The target is a methyltransferase from a Rhodospirillaceae bacterium.

Target sequence: MHADYTVKSGPQRAKDTLGEHEFNDIMANGGRVVQVNVWRPITGPVESSPLALASATSIPANDLVATDQRFPDRVGEIYQLAFGEGHEWYYAPDMMPNEVILIKGWDSLDDGRAQFTPHGAFEHPSETPKSKPRESIESRTYLVFKG

Starting minibinder sequence: QDRLIPAKLVIEETRVFRADEDEPEEVDADVVDDIVVKEDADGDLHFHFPFDGLPAEFKPGAAFVVRNGKPLRQLR

In silico complex, binder last:
């Protein structure tokens, strides 16, 4: 289970994507940048490997372990989730293609609100070898508020 | 909520994942890429989706699932 960004990689990826001058101008003018992944199945109902989401308030910061993730053209930093007894996990049963999961990866608004969504696929106890393989689509987005 | 501030939406990438394939397929767009997002005075985000019969507004924590009112299930 992982979160796509860390406190370090979140703003750096936003700068890389939006351009450093644009990002710095947004911040200087009291704006806000939010990274959100928009995820949905393209075939449904989902029968295998459903996506699990952690309640952000159930995850102590010490359970998030910064880890390098290598891409062909860069190295990013992600959080891997260490085991914790108090973690609360949720999923959407039999998710359909007209349903959406929104995953916040980073938020420049630092007012104590949740910043990360630990998530990952899991093997549901009801899965069988006949369960249809999951097909999904994900858009990696930024929401920009210029202030 | 007298005033909502619209976001500029920037899409970095859209990818299709199939469980029987090693590499995801990059695609140009998805129907949800046409979402409209607005910020309220408390900093909460309101999402409006282009699906027929599936408008949704939510005040998210770090994640939210839009299921036309169907509940999430807690894992054990």

Every structure and outcome here is a computed prediction, with no experimental confirmation.

Q: Does predicted binding rise after the binder swaps K8->R + R73->E?

A: No, it falls, so the starting design remains the template, the running best on which each trial builds. Both strand positions keep their backbone hydrogen bonds, to target V144 and Y91 respectively. R8 sits near the like-charged target K146, and E73 reverses a charge while still lying against target Y91 and P93. Either could contribute, and this trial cannot separate them.

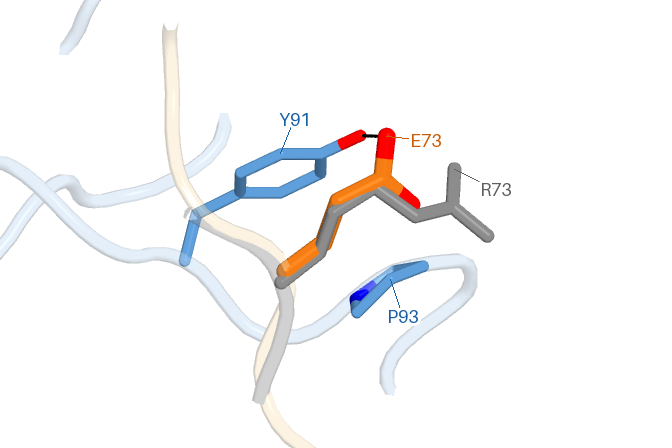
R73->E beside target Y91 and P93, with the old side chain gray, the new one orange and target residues blue. Here and below, any dashes link polar atoms that lie close in one sampled model; only those that persist from model to model count as bonds in the text.

Q: What does F17->S + R67->V do to the binder's predicted affinity?

A: It lowers it. Binder position 17 loses its ring but keeps its backbone bond to target S136. Position 67 trades a salt bridge with target E99 and contacts with A92 and P93 for backbone pairing with V100 and packing against L102. The loss cannot be assigned to either strand position alone.

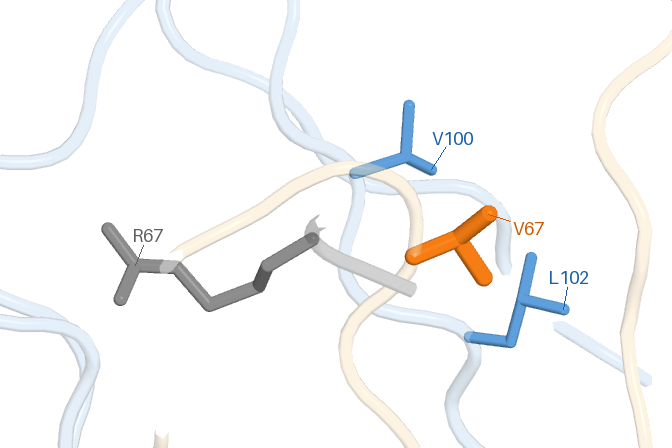
R67->V near target V100 and L102, with the old binder laid onto the new pose.

Q: If we introduce E39->L, should we expect the binder to improve?

A: No, expect no meaningful change, and the template keeps E39. Leucine at this strand position still rests against target F145 but gives up the salt bridge to target R32, suggesting that this charge pair adds little.

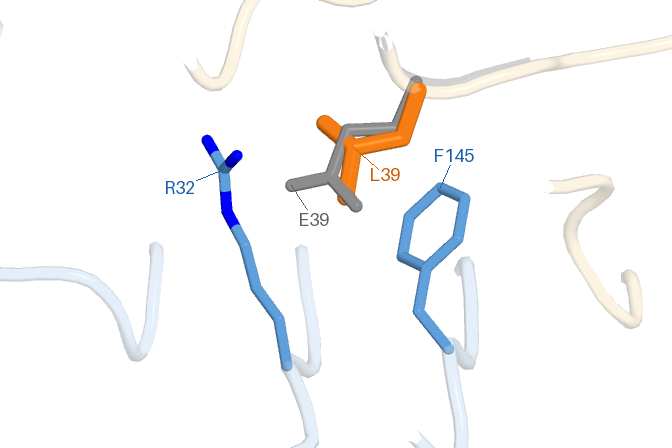
E39->L beside target R32 and F145.

Q: Could E13->N + K70->R give the binder a tighter hold on the target?

A: No, the modelled hold is looser. Neutral N13 preserves strand pairing with target R140 but loses the salt bridge to it. R70, in a binder loop, keeps the bridge to target E99 and adds a hydrogen bond to the backbone of D94. The missing charge at 13 is a plausible cause, though it is not isolated.

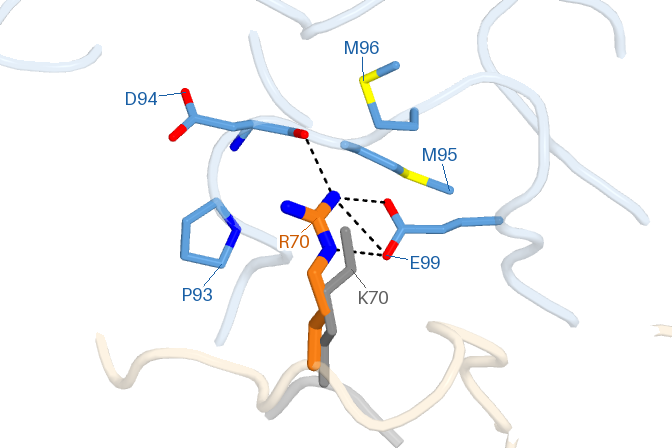
K70->R among target P93, D94 and E99.

Q: Does computed binding go up with D42->P + Q74->L?

A: No, it goes down. Proline, which restricts the backbone and has no amide hydrogen, costs binder loop position 42 its hydrogen bond to target R113. On a binder strand, L74 touches target E88 as well as Y90. The loop change may outweigh that added packing.

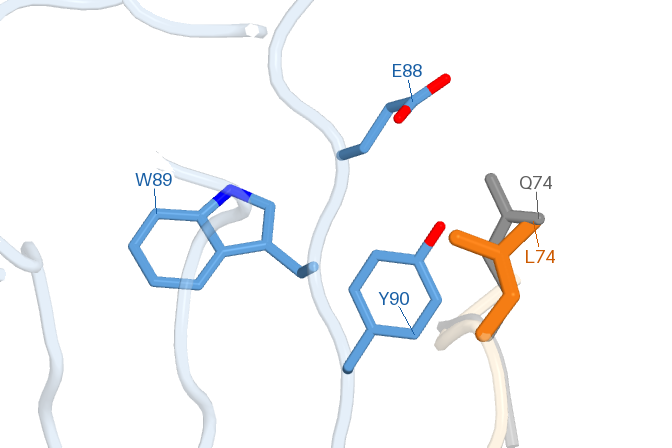
Q74->L beside target E88, W89 and Y90.

Q: How does E13->D + L54->M affect predicted affinity?

A: It holds about steady, and neither swap is kept. The shorter D13 retains both the backbone bond and the salt bridge to target R140, so either acid seems to serve. Binder loop position 54 loses touch with target N98, while binder F58 gains contact with target L53 and A54.

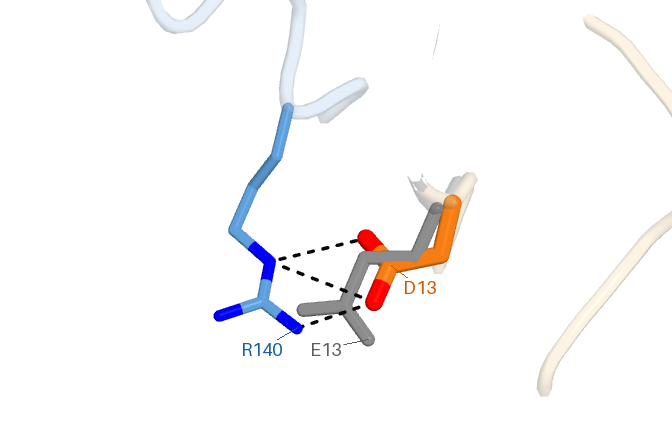
E13->D beside target R140.

Q: Should we expect a better binder from A63->N?

A: Yes, improvement is expected, and this becomes the template. Alanine in this binder loop only rests against target T117. Asparagine hydrogen-bonds to T117 and to the backbone of target A54, A56 and F116, while its own backbone pairs with target K104. Its amide can both donate and accept hydrogen bonds, which probably suits a site lined with backbone groups.

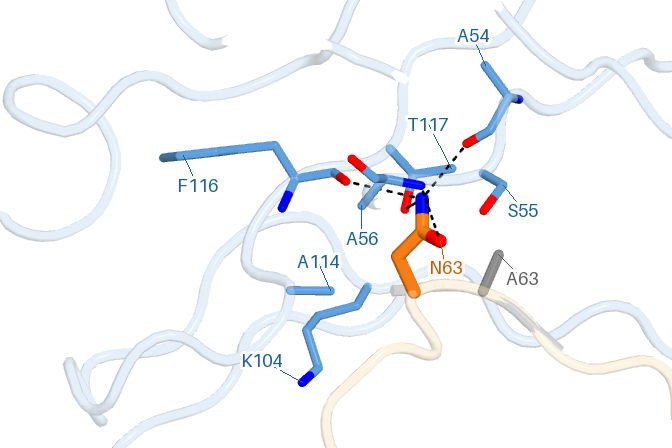
A63->N among target A54, A56, K104, F116 and T117.

Q: Could F64->M + L72->Q tighten the binder's grip?

A: No, the predicted grip loosens and the pose shifts. In the template, the ring of strand residue F64 lies against target L53, A54, S55, Y90 and T117, whereas methionine only grazes L53 and L102. Polar Q72 loses the loop's packing against target Y90 and A92. Both losses could matter.

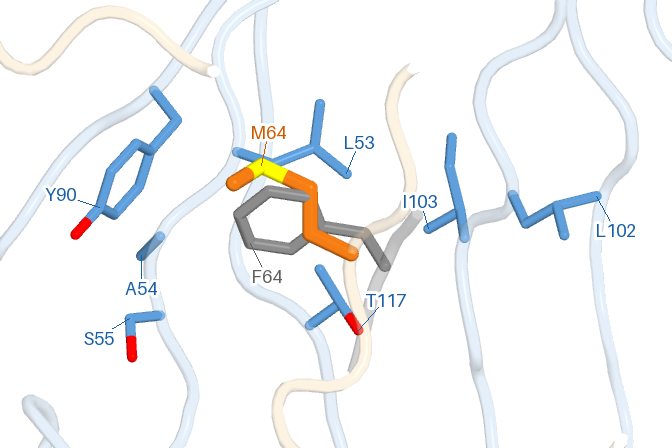
F64->M among target L53, A54, S55, Y90, L102 and T117.

Q: Does modelled binding increase after P60->D?

A: No, it drops. The binder's loop proline sits against target R113 and shares a backbone hydrogen bond with A114. Aspartate makes no lasting contact, even with that arginine nearby, so proline's rigid shape probably helps position the loop.

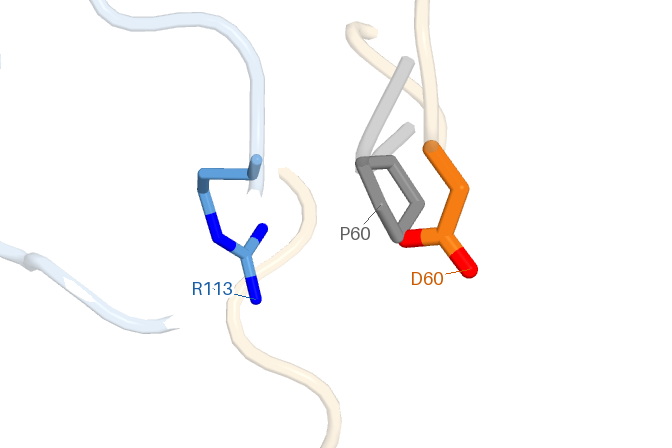
P60->D beside target R113.

Q: What does F58->W do to expected affinity?

A: It reduces it. Tryptophan on this binder strand keeps the contacts with target V36, L102 and K104 and adds I103. Elsewhere, binder E12 and L45 lose packing against target Y142 and R32, respectively. The larger ring may disturb the wider fit, although its own contacts do not explain the decline.

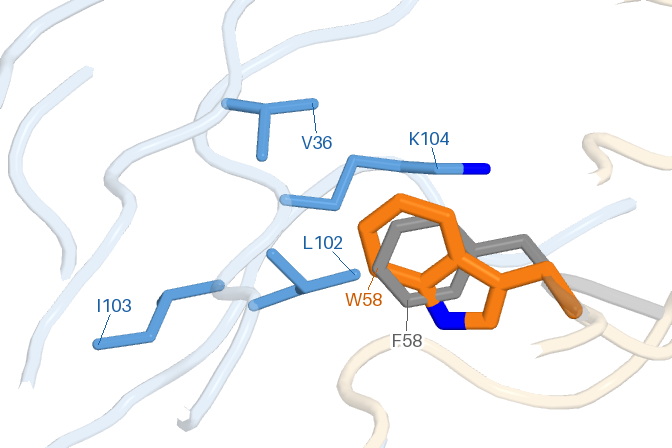
F58->W among target V36, L102, I103 and K104.

Q: If we introduce K8->R alone, should the binder improve?

A: No, expect much the same, and the template keeps K8. Arginine preserves backbone pairing with target V144 and adds a salt bridge to target E22, without evident benefit. This hints that R73->E is the costlier swap in the first trial, though the templates differ.

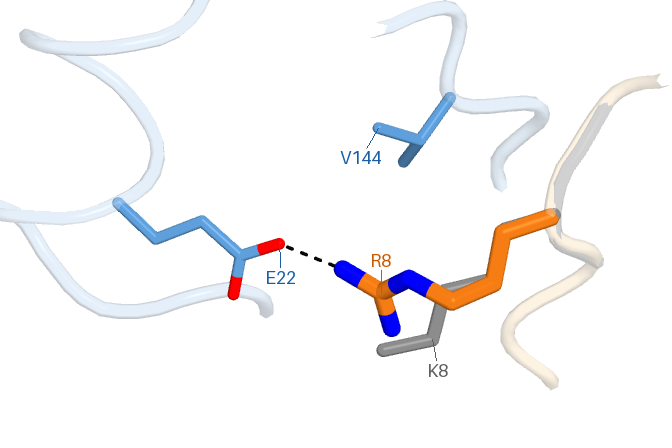
K8->R beside target E22 and V144.

Q: Might N68->V + R73->A give a firmer hold?

A: No, the predicted hold is far looser. Binder loop residue N68 hydrogen-bonds to the backbone of target N98, while nonpolar valine merely brushes N98 and E99. A73 keeps backbone pairing with target Y91 and packing against Y91 and P93, but loses a further hydrogen bond to Y91. Either polar loss may contribute, as may contacts lost elsewhere.

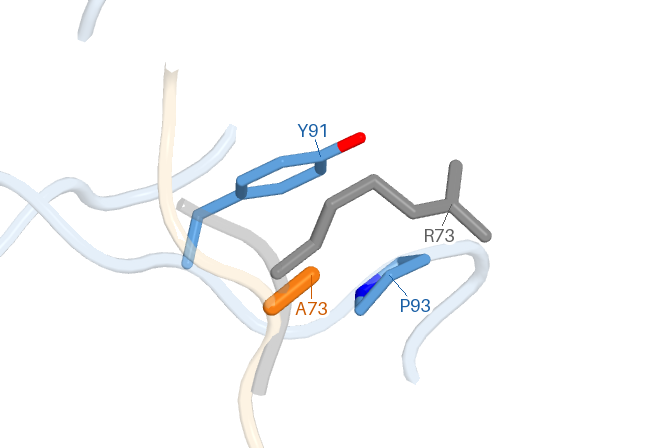
R73->A beside target Y91 and P93.

Q: Does predicted binding rise with R67->V + Q74->R?

A: Yes, it rises, and both swaps join the template. Binder R67 by now makes only a backbone bond to target V100, so valine has no salt bridge to forfeit, unlike in its earlier trial. Valine suits strands, keeps that bond and adds packing against target L102. R74 retains contact with target Y90 and reaches E88, whose opposite charge may help. Neither swap can take the credit alone.

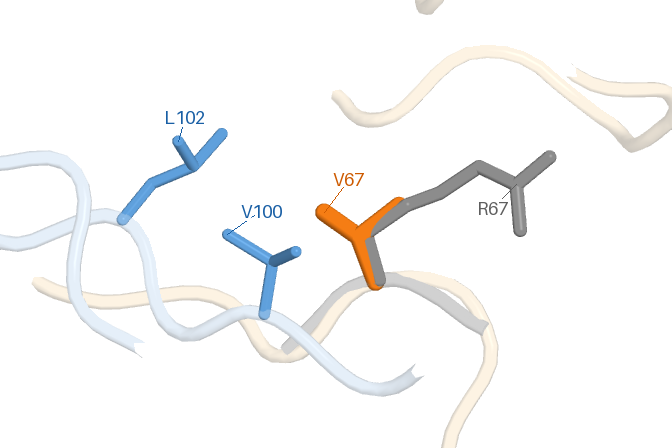
R67->V beside target V100 and L102.

Q: What happens to computed affinity with R15->F + L54->R?

A: It declines. Binder strand position 15 keeps its backbone bond to target E138, and loop position 54 has no stable target contact before or after. Elsewhere, binder E13 and D30 both lose their salt bridges to target R140, suggesting an indirect cost.

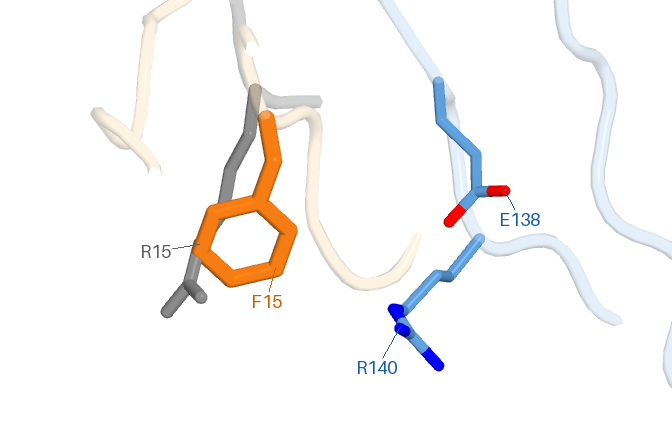
R15->F beside target E138 and R140.

Q: Should we expect A56->L + G61->K to improve the binder?

A: No, expect a decline. Binder strand position 56 stays at the fringe of target L102, while K61 in the loop gains packing against target T57. Binder L45 and F58, however, lose contact with target R32 and V36, respectively. The loop may need glycine's flexibility, or the extra bulk may fit poorly.

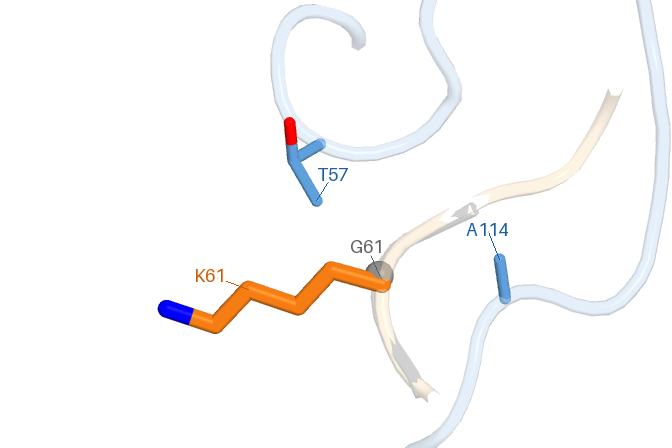
G61->K beside target T57 and A114.

Q: Could F17->A + L72->F strengthen the hold on the target?

A: No, the modelled hold is far weaker. A17 still pairs with the backbone of target S136, and F72 adds target I101 to its contacts with Y90, Y91 and A92. These local contacts do not explain so large a drop. As in the trial containing F17->S, binder A19 loses its backbone bond to target R134, so the F17 ring may help steady that end of the strand.

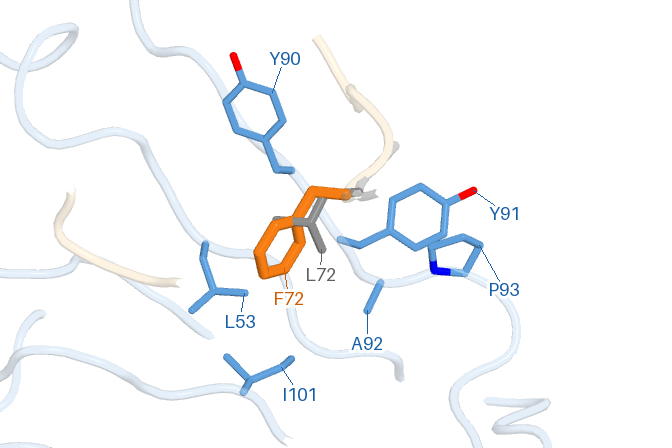
L72->F among target Y90, Y91, A92 and I101.

Q: Does computed binding increase after R15->F + F47->W?

A: No, it decreases. W47, on a binder strand, adds target V38 to its hydrophobic contacts with V36, L102 and L143. F15 keeps its backbone bond to target E138, but binder E13 again loses its bridge to target R140. The effect of tryptophan itself remains uncertain.

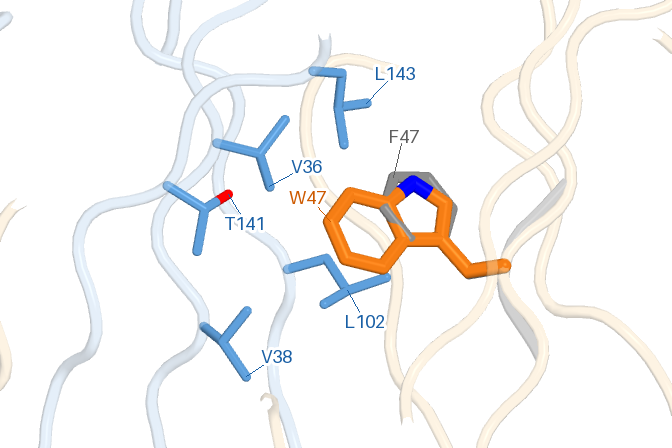
F47->W among target V36, V38, L102 and L143.

Q: What does R15->F alone do to predicted affinity?

A: It lowers it. Backbone pairing with target E138 survives, yet binder E13 and D30 lose their salt bridges to target R140. Arginine may support this charged network indirectly, and its replacement could account for the decline in both paired trials that include it.

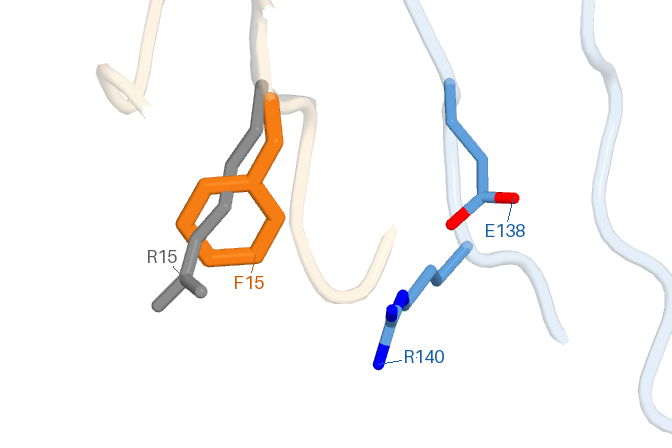
R15->F as a single swap, beside target E138 and R140.

Q: If we introduce F64->S + V66->S, should we expect improvement?

A: No, weaker binding is expected. Small, polar S64 touches only target L53, giving up A54, S55, Y90 and T117. Position 66, on the same binder strand, makes only glancing contact either way. Losing the ring is a likely cause, consistent with the trial containing F64->M, although neither isolates it.

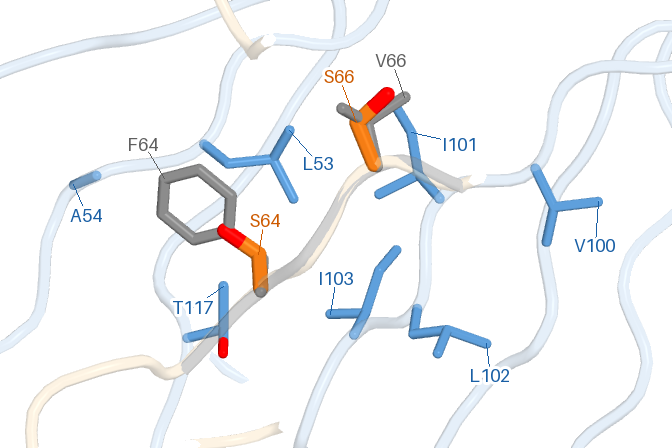
F64->S + V66->S near target L53, A54, V100, I101 and T117.

The best design carries A63->N + R67->V + Q74->R. It is predicted to bind far better than the starting design, and its interface is modelled with confidence.

Final sequence: QDRLIPAKLVIEETRVFRADEDEPEEVDADVVDDIVVKEDADGDLHFHFPFDGLPAEFKPGANFVVVNGKPLRRLR

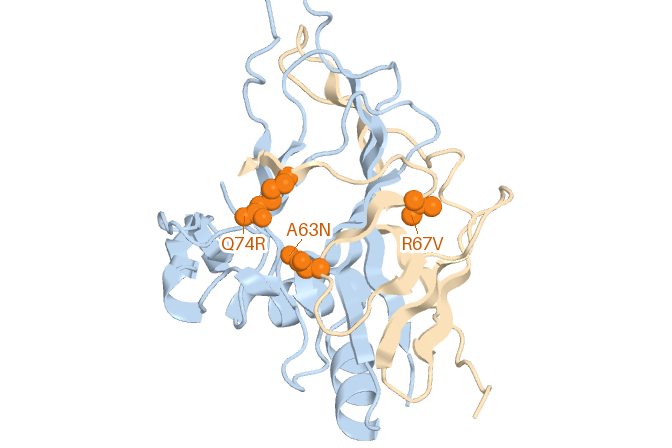
The whole final complex, with the target pale blue, the binder pale orange and side chains that differ from the start as orange spheres.

For this target, the predictions favor a binder that pairs backbone to backbone along several stretches: binder 8–19 with target R134–V144, binder 63–67 with target V100–K104, and binder 73–76 with target W89–Y91. Hydrophobic binder residues L45, F47, F49 and F58 cover target V34, V36, L102, L143 and F145.

The clearest side-chain preferences, each shown by a single swap, are asparagine at binder position 63 for hydrogen bonding, proline over aspartate at 60, phenylalanine over tryptophan at 58, and arginine over phenylalanine at 15. Paired swaps favor valine at 67 together with arginine at 74. More tentatively, they support an acid at 13, aromatic rings at 17 and 64, asparagine at 68, leucine at 72 and arginine at 73.

The predictions discourage removing those rings, disturbing the salt bridges to target R140, or adding bulk merely to gain contacts, since a local gain often comes with losses elsewhere in the interface.